Designing a nanobody against an FHA domain-containing protein

The target is an FHA domain-containing protein from Chloroflexota.

Target sequence: MKSKGKLAIHINNFGGATFVVTAPDVEGRIIGRSGNQDGFMPDIDLNDYGAREAGVSRRHAVLVNYGGDVHIIDLDSVNGTFINGERLMPNQPYRFDQGDQISIGNLVLQIEPLAEK

Starting nanobody, numbered sequentially along its chain: QVQLQESGGGLVQPGGSLRLSCSASGSGFVFLRMGWYRQALGKQRELVANINDDGTTAYIDSVKGRFTISRDNAKNMVYLQMNSLKPEDTAVYFCNAKVRSRRNPNVLLEYWGQGTQVTVSS

Modelled complex:
Amino acid sequence: MKSKGKLAIHINNFGGATFVVTAPDVEGRIIGRSGNQDGFMPDIDLNDYGAREAGVSRRHAVLVNYGGDVHIIDLDSVNGTFINGERLMPNQPYRFDQGDQISIGNLVLQIEPLAEK
Amino acid sequence: QVQLQESGGGLVQPGGSLRLSCSASGSGFVFLRMGWYRQALGKQRELVANINDDGTTAYIDSVKGRFTISRDNAKNMVYLQMNSLKPEDTAVYFCNAKVRSRRNPNVLLEYWGQGTQVTVSS
Repeated sequence: MKSKGKLAIHINNFGGATFVVTAPDVEGRIIGRSGNQDGFMPDIDLNDYGAREAGVSRRHAVLVNYGGDVHIIDLDSVNGTFINGERLMPNQPYRFDQGDQISIGNLVLQIEPLAEK
Repeated sequence: QVQLQESGGGLVQPGGSLRLSCSASGSGFVFLRMGWYRQALGKQRELVANINDDGTTAYIDSVKGRFTISRDNAKNMVYLQMNSLKPEDTAVYFCNAKVRSRRNPNVLLEYWGQGTQVTVSS
């Protein structure tokens, strides 16, 4: 999946929600959860979607532009990052495509390019 | 300290439109995310939409395509344009902000407005 334009990130938990984020370029897009007692806020903040109960780390994973394509890197999370049920090795980039199920702990995401005219 | 003031609520017929506004005030803070939550009578407060300072948005699926969130960073304003309103959108709508303190940048703080009533009734 090309890393340009915008991405839609779909969460099917808790009645469903959709994030719209600029595809990563020089800077990655951090997936995780915010807390009240540290100043950290991820780019895709799963806190409103049961992230704590689902085992989401504050800095769980990051979406990066690697060779012009979107890749995901697990940031040595406590409960792991998965593509289609296969656990990722920490700190290694993995390519994925539209339709893949990405698990952040027990939260399932689907990521696709946002159609733009 | 941060103060949030909502405006723009009211009574509309189904299919109608409203635009909510929220004015944020307070020096010494970076406004990382602003958004709207709603609470219908007898129910828990739920997220409706939010927008980060970098423009990242999130919507619950029940409002996606009907509601549009936007912000004016220079004026510390956040807006919710609500189109094609339905009776199930009836609720008190609360402005919310997550901010970082300049004095204590390790602290993420959350502030709420007092709410504005939206009623969609035939």

All structures and outcomes described here are computed predictions that no experiment has verified.

1. Problem: The binder's Arg33, in CDR1, packs against target Met41 and Asp45, forming a salt bridge with the latter. Its Thr57, in CDR2, shares a backbone hydrogen bond with target Val20. What binding outcome is expected from Arg33 to Ile with Thr57 to Ser? Solution: Likely greatly impaired relative to the starting design, our baseline. No reliable bound structure emerges. Isoleucine cannot form the salt bridge, which may matter, but neither change is isolated.

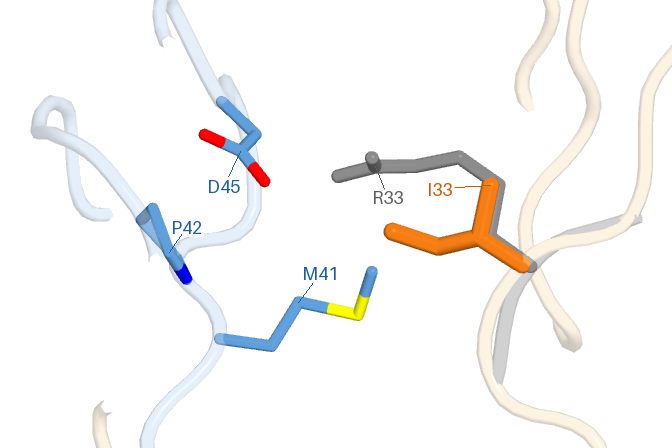
Arg33 to Ile is overlaid on the baseline's pose, with the old side chain gray, the new one orange and target Met41, Pro42 and Asp45 blue. Each close-up shows one of several predicted models, with close polar atoms joined by dashes; a bond that most other predictions lack is treated as absent in the text.

2. Problem: The binder's Thr56, in CDR2, rests on target Val21, and its Asn106, in CDR3, bonds backbone to backbone with target Gly39. Is binding enhanced by Thr56 to Met with Asn106 to Ile? Solution: No, predicted binding is diminished. Methionine also reaches target Arg29, and isoleucine keeps the backbone bond. However, binder Asn52 loses its hydrogen bond to target Asp43, possibly offsetting the added packing.

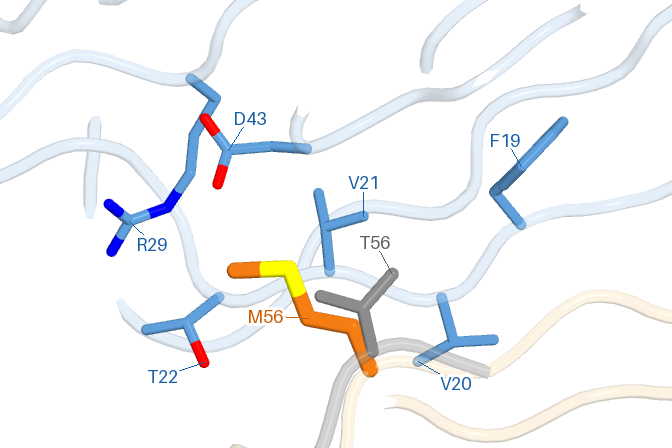
Thr56 to Met is shown beside target Val21 and Arg29.

3. Problem: The binder's Arg33 pairs with target Asp45, while its Arg100, in CDR3, hydrogen-bonds to the backbone of target Gly39. How does Arg33 to Lys with Arg100 to Gly change affinity? Solution: It is predicted to fall sharply. Lysine keeps the salt bridge but no longer packs against Asp45, and glycine makes no lasting contact. Either loss could contribute.

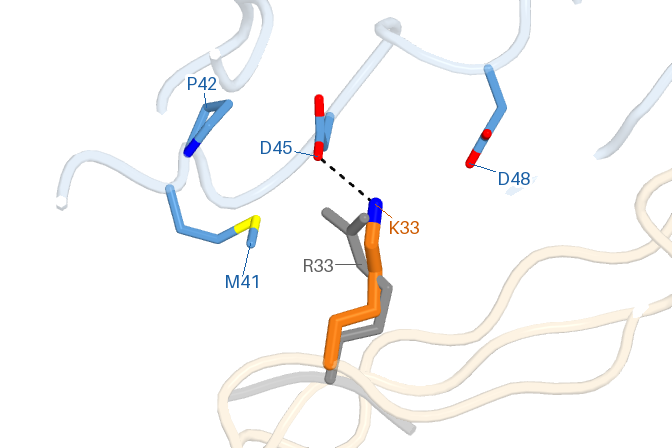
Arg33 to Lys is shown beside target Met41, Asp45 and Asp48.

4. Problem: The binder's Leu108, in CDR3, lies against target Gly39, and its Arg33 against target Met41 and Asp45. Would Arg33 to Lys with Leu108 to Tyr be worth keeping? Solution: No, modelled binding declines steeply. Tyrosine adds contact with Met41, but the packing against Asp45 and binder Arg100's hydrogen bond disappear. Both lysine candidates share these losses, suggesting that preserving the salt bridge is not enough.

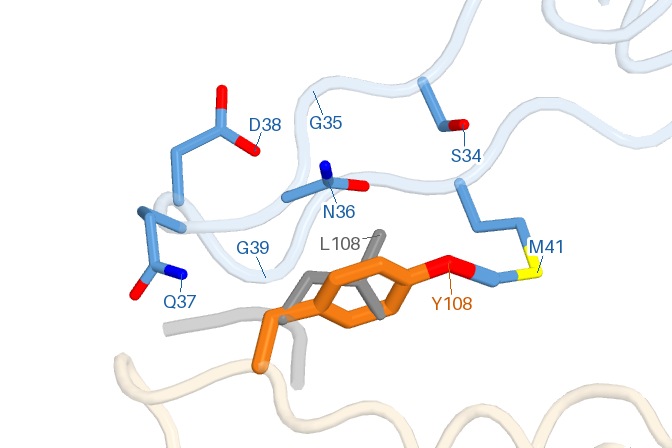
Leu108 to Tyr is shown beside target Gly39 and Met41.

5. Problem: The binder's Thr56 packs only against target Val21, and its Val107, in CDR3, grazes target Asn36, Asp38 and Gly39. What should we expect from Thr56 to Phe with Val107 to Thr? Solution: Predicted binding improves, and both changes enter the baseline. Phe56 spreads across target Val21, Thr22, Arg29 and Asp43, while Thr107 only brushes Gly39. A broad ring can pack against even charged residues, a plausible benefit, though this candidate does not separate the changes.

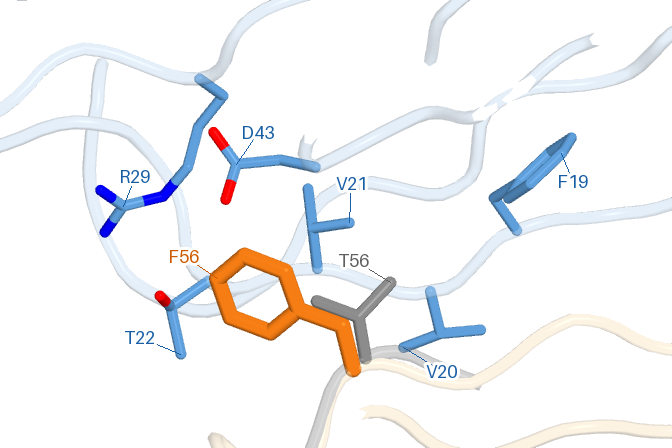
Thr56 to Phe is shown beside target Val21, Thr22, Arg29 and Asp43.

6. Problem: The binder's Arg100 donates a hydrogen bond to the backbone of target Gly39. Does Arg100 to Leu enhance binding? Solution: No, predicted binding is greatly diminished, and the binder cannot be placed with confidence. Leucine's side chain has neither charge nor a hydrogen-bond donor, so arginine probably helps secure this target loop.

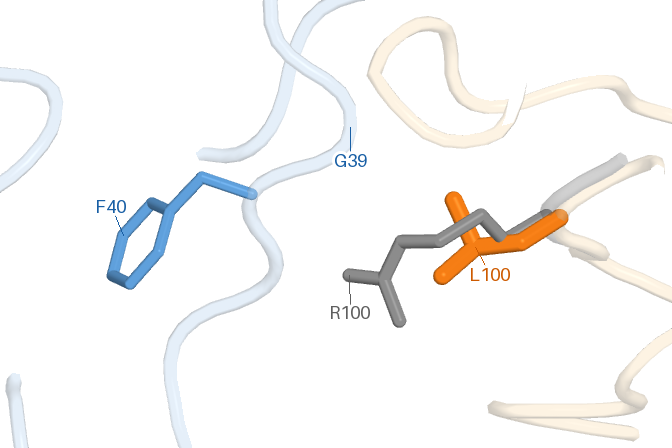
Arg100 to Leu is overlaid on the baseline's pose beside target Gly39 and Phe40.

7. Problem: The binder's Asn52, in CDR2, now only skims target Asp43, and its Thr57 pairs with the backbone of target Val20. How does Asn52 to Arg with Thr57 to Asp affect affinity? Solution: Computed affinity drops steeply. Arginine packs against target Met41 and Asp43, adding a salt bridge and a hydrogen bond with the latter, while aspartate keeps the backbone pairing. Binder Leu108 loses contact with Met41, but the contacts do not readily explain so large a drop.

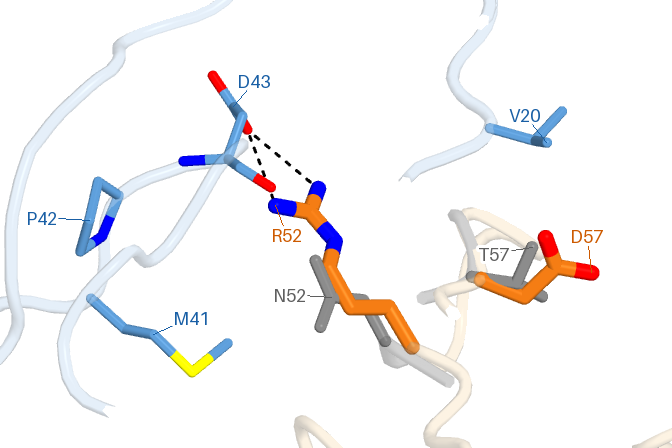
Thr57 to Asp and Asn52 to Arg are shown beside target Val20, Met41 and Asp43.

8. Problem: The binder's Asn50, in CDR2, scarcely reaches target Asp48, and its Thr107 just brushes target Gly39. Would Asn50 to Arg with Thr107 to Ile be worth adopting? Solution: No, expected binding declines greatly. No dependable pose is available to explain why. Arginine might be too bulky here despite the nearby negative charge, but isoleucine could also contribute.

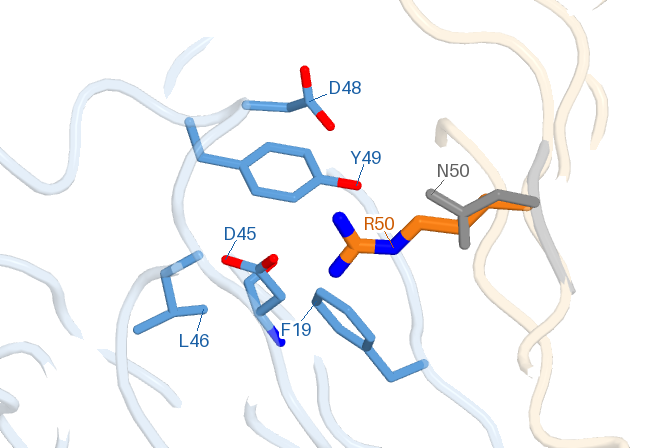
Asn50 to Arg is overlaid on the baseline's pose beside target Asp45, Asp48 and Tyr49.

9. Problem: The binder's Arg33 contacts target Met41 and Asp45 and now hydrogen-bonds to the backbone of target Pro42. Its Leu108 also rests on Met41. What outcome is expected from Arg33 to Thr with Leu108 to Ser? Solution: Predicted binding is impaired. Threonine hardly reaches Met41, and serine lies against target Gly39 instead. The shorter side chains give up a salt bridge and hydrophobic packing, a likely cost.

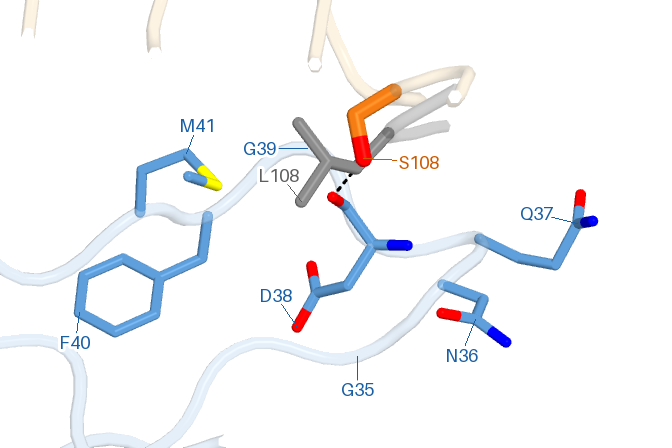
Leu108 to Ser is shown beside target Gly39 and Met41.

10. Problem: The binder's Phe56 covers target Val21, Thr22, Arg29 and Asp43. Is binding enhanced by Phe56 to Gln? Solution: No, modelled binding is much diminished. Glutamine retains only the Val21 contact. This lone change suggests that a flexible, polar side chain is a poor substitute for the ring's broad nonpolar face.

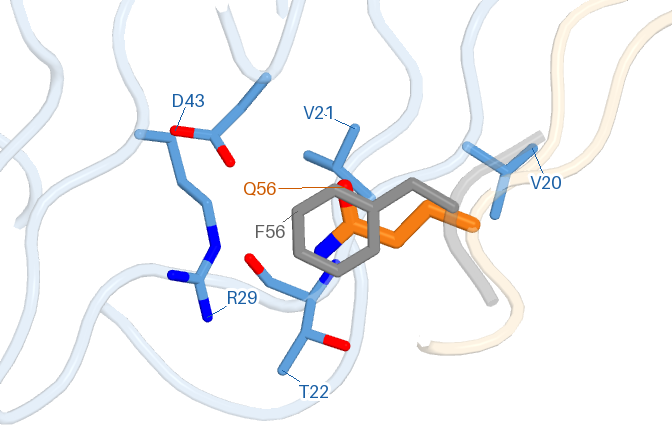
Phe56 to Gln is shown beside target Val21, Thr22, Arg29 and Asp43.

11. Problem: The binder's Ala58, in CDR2, sits against target Phe19, between two binder residues that pair with the target strand's backbone. How does Ala58 to Pro change affinity? Solution: It is predicted to fall greatly, and no trustworthy pose results. Proline restricts the backbone and lacks an amide hydrogen, so it probably disrupts the strand pairing.

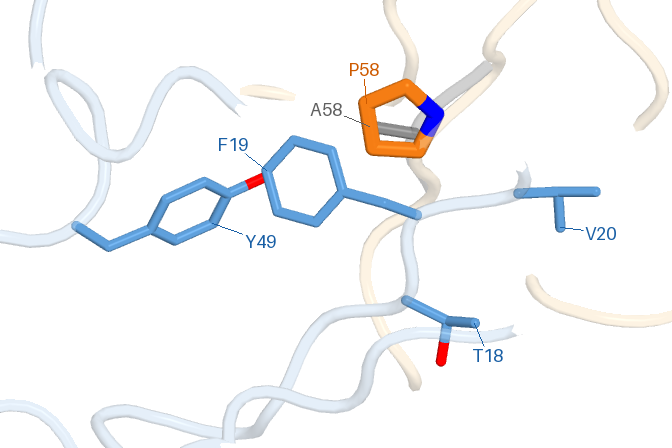
Ala58 to Pro is overlaid on the baseline's pose beside target Thr18, Phe19 and Val20.

12. Problem: The binder's Ala58 touches target Phe19, and its Pro105, in CDR3, grazes target Asp38 and Gly39. Would Ala58 to Ser with Pro105 to Thr be worth keeping? Solution: No, predicted binding declines sharply. Serine keeps the packing and adds a hydrogen bond to target Tyr49, while threonine has no stable contact. Burying a hydroxyl or loosening CDR3 might cost more than that bond provides, but the contacts leave this unresolved.

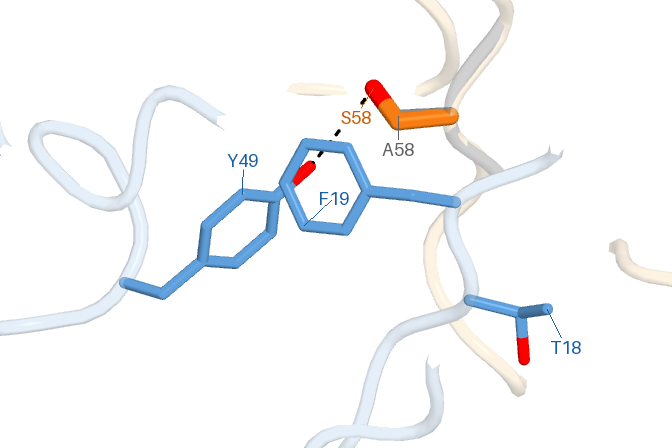
Ala58 to Ser is shown beside target Phe19 and Tyr49.

13. Problem: The binder's Asn52 skims target Asp43, and its Tyr59, in CDR2, shares a backbone hydrogen bond with target Thr18. What should we expect from Asn52 to Lys with Tyr59 to Phe? Solution: Computed binding improves, and both changes join the baseline. Lys52 packs against Asp43, Phe59 adds packing against Thr18, and binder Arg33 gains a salt bridge to target Asp48, though some packing is lost elsewhere. Added positive charge near acidic residues and a closer fit along the strand may both help.

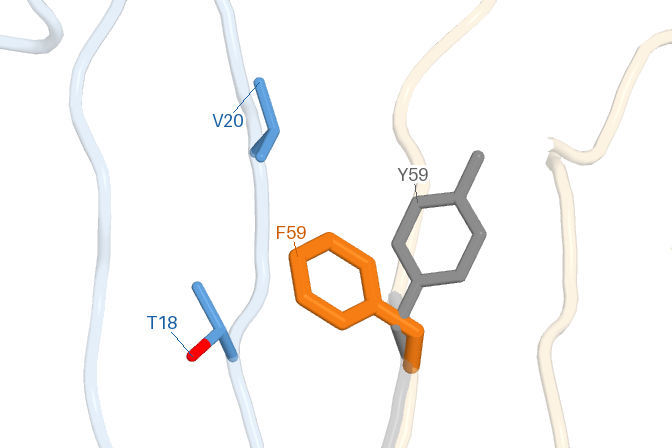
Tyr59 to Phe is shown beside target Thr18 and Val20.

14. Problem: The binder's Phe56 covers the patch around target Val21, and its Phe59 lies against target Thr18. Is binding enhanced by reverting Phe56 to Thr and Phe59 to Tyr? Solution: No, predicted binding is greatly diminished. Threonine reaches only Val21, and tyrosine keeps only the backbone bond. Lost packing is the likely cause, consistent with the effect of glutamine at position 56.

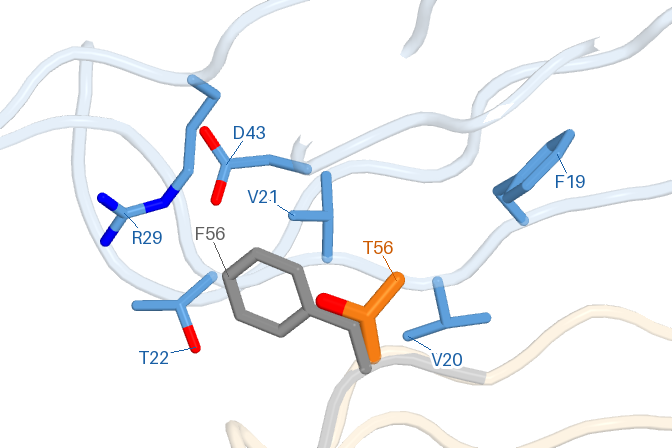
Phe56 to Thr is shown beside target Val21, Thr22, Arg29 and Asp43.

15. Problem: The same binder rings lie against the target's Val21 patch and Thr18. How does Phe56 to Met with Phe59 to Gly change affinity? Solution: Predicted affinity is about the same, so the baseline stays. Methionine touches target Val21 and Arg29, and glycine preserves the backbone bond. Binder Lys52 gains a salt bridge to target Asp43, while binder Arg33 loses one to target Asp48. The contacts do not clearly explain why less packing is tolerated here.

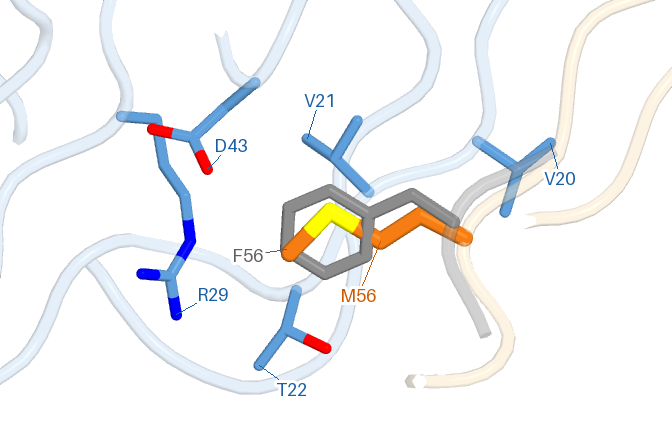
Phe56 to Met is shown beside target Val21, Arg29 and Asp43.

16. Problem: The binder's Thr57 holds target Val20 through a backbone hydrogen bond. Would Thr57 to Phe be worth adopting? Solution: Yes, modelled binding improves, and this candidate becomes the baseline. The bond persists, and the ring now packs against Val20. With no other change involved, the added hydrophobic contact is the likely reason.

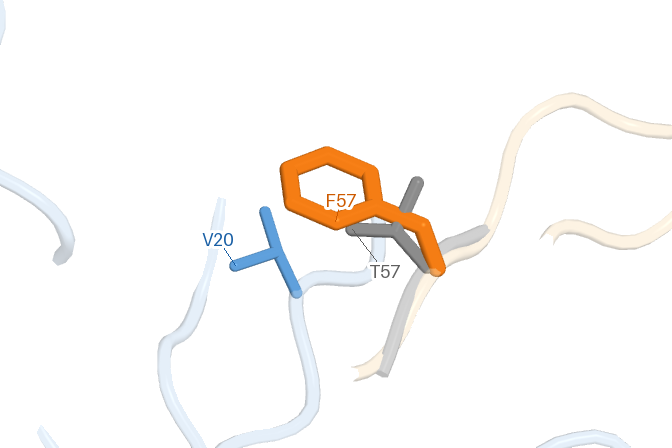
Thr57 to Phe is shown beside target Val20.

17. Problem: The binder's Phe56 still spans target Val21, Thr22, Arg29 and Asp43. What outcome is expected from Phe56 to Leu? Solution: Predicted binding is impaired relative to the baseline. Leucine keeps Val21 and Asp43 but misses Thr22 and Arg29, suggesting that reach and shape matter alongside hydrophobicity.

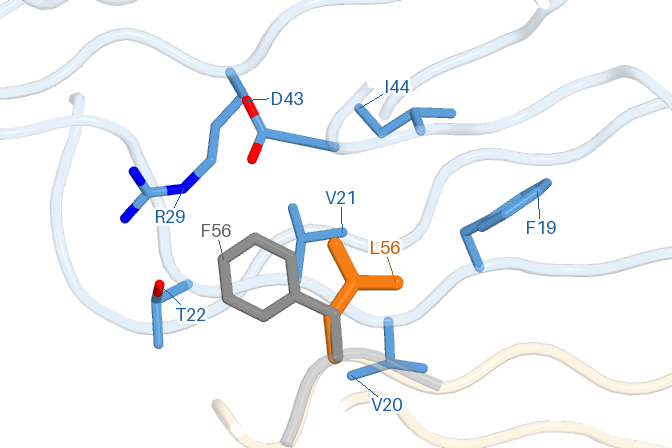
Phe56 to Leu is shown beside target Val21, Thr22, Arg29 and Asp43.

18. Problem: The binder's Phe59 bonds to and rests on target Thr18, and its Lys98, in CDR3, lies against target Met41. Does Phe59 to Trp with Lys98 to Leu enhance binding? Solution: No, expected binding is diminished. Tryptophan extends to target Val20 and leucine keeps Met41, but binder Arg33 loses its salt bridge to target Asp48. That loss, or less positive charge near an acidic surface, may outweigh the extra packing.

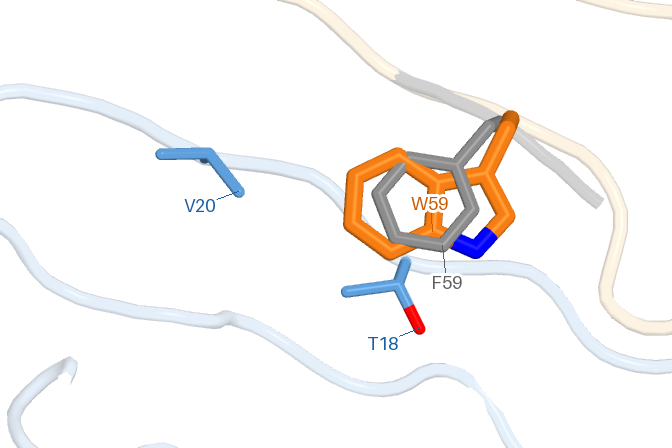
Phe59 to Trp is shown beside target Thr18 and Val20.

The best design is candidate 16, which carries Asn52 to Lys, Thr56 to Phe, Thr57 to Phe, Tyr59 to Phe and Val107 to Thr. It is predicted to bind far better than the start, with a confidently modelled interface.

Final sequence: QVQLQESGGGLVQPGGSLRLSCSASGSGFVFLRMGWYRQALGKQRELVANIKDDGFFAFIDSVKGRFTISRDNAKNMVYLQMNSLKPEDTAVYFCNAKVRSRRNPNTLLEYWGQGTQVTVSS

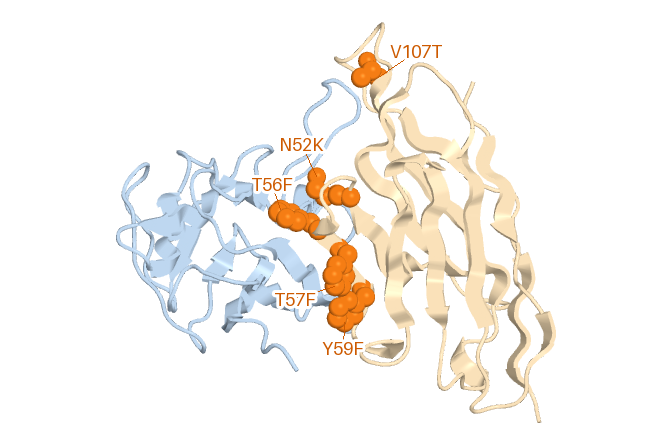
The final complex shows the target in pale blue and the binder in pale orange, with side chains that differ from the start as orange spheres.

What does this target want from a binder? The predictions favor a backbone at binder positions 57 to 61 that pairs with target Val20, Thr18 and Gly16, reinforced by nonpolar packing. Single changes best support binder Phe56, spanning the target's Val21 patch, and Phe57, against target Val20. Small alanine suits binder position 58. Its Lys52 and Phe59 are favored as a pair, although the ring at 59 is dispensable in one combination.

Along the target's acidic loop, the predictions favor keeping binder Arg33 for salt bridges to target Asp45 and Asp48, and binder Arg100 for its bond to target Gly39, with binder Leu32, Lys98 and Leu108 around target Met41. They argue against proline at 58, smaller polar side chains at 56, and replacing either arginine. An extra hydrogen bond or salt bridge does not by itself guarantee better predicted binding.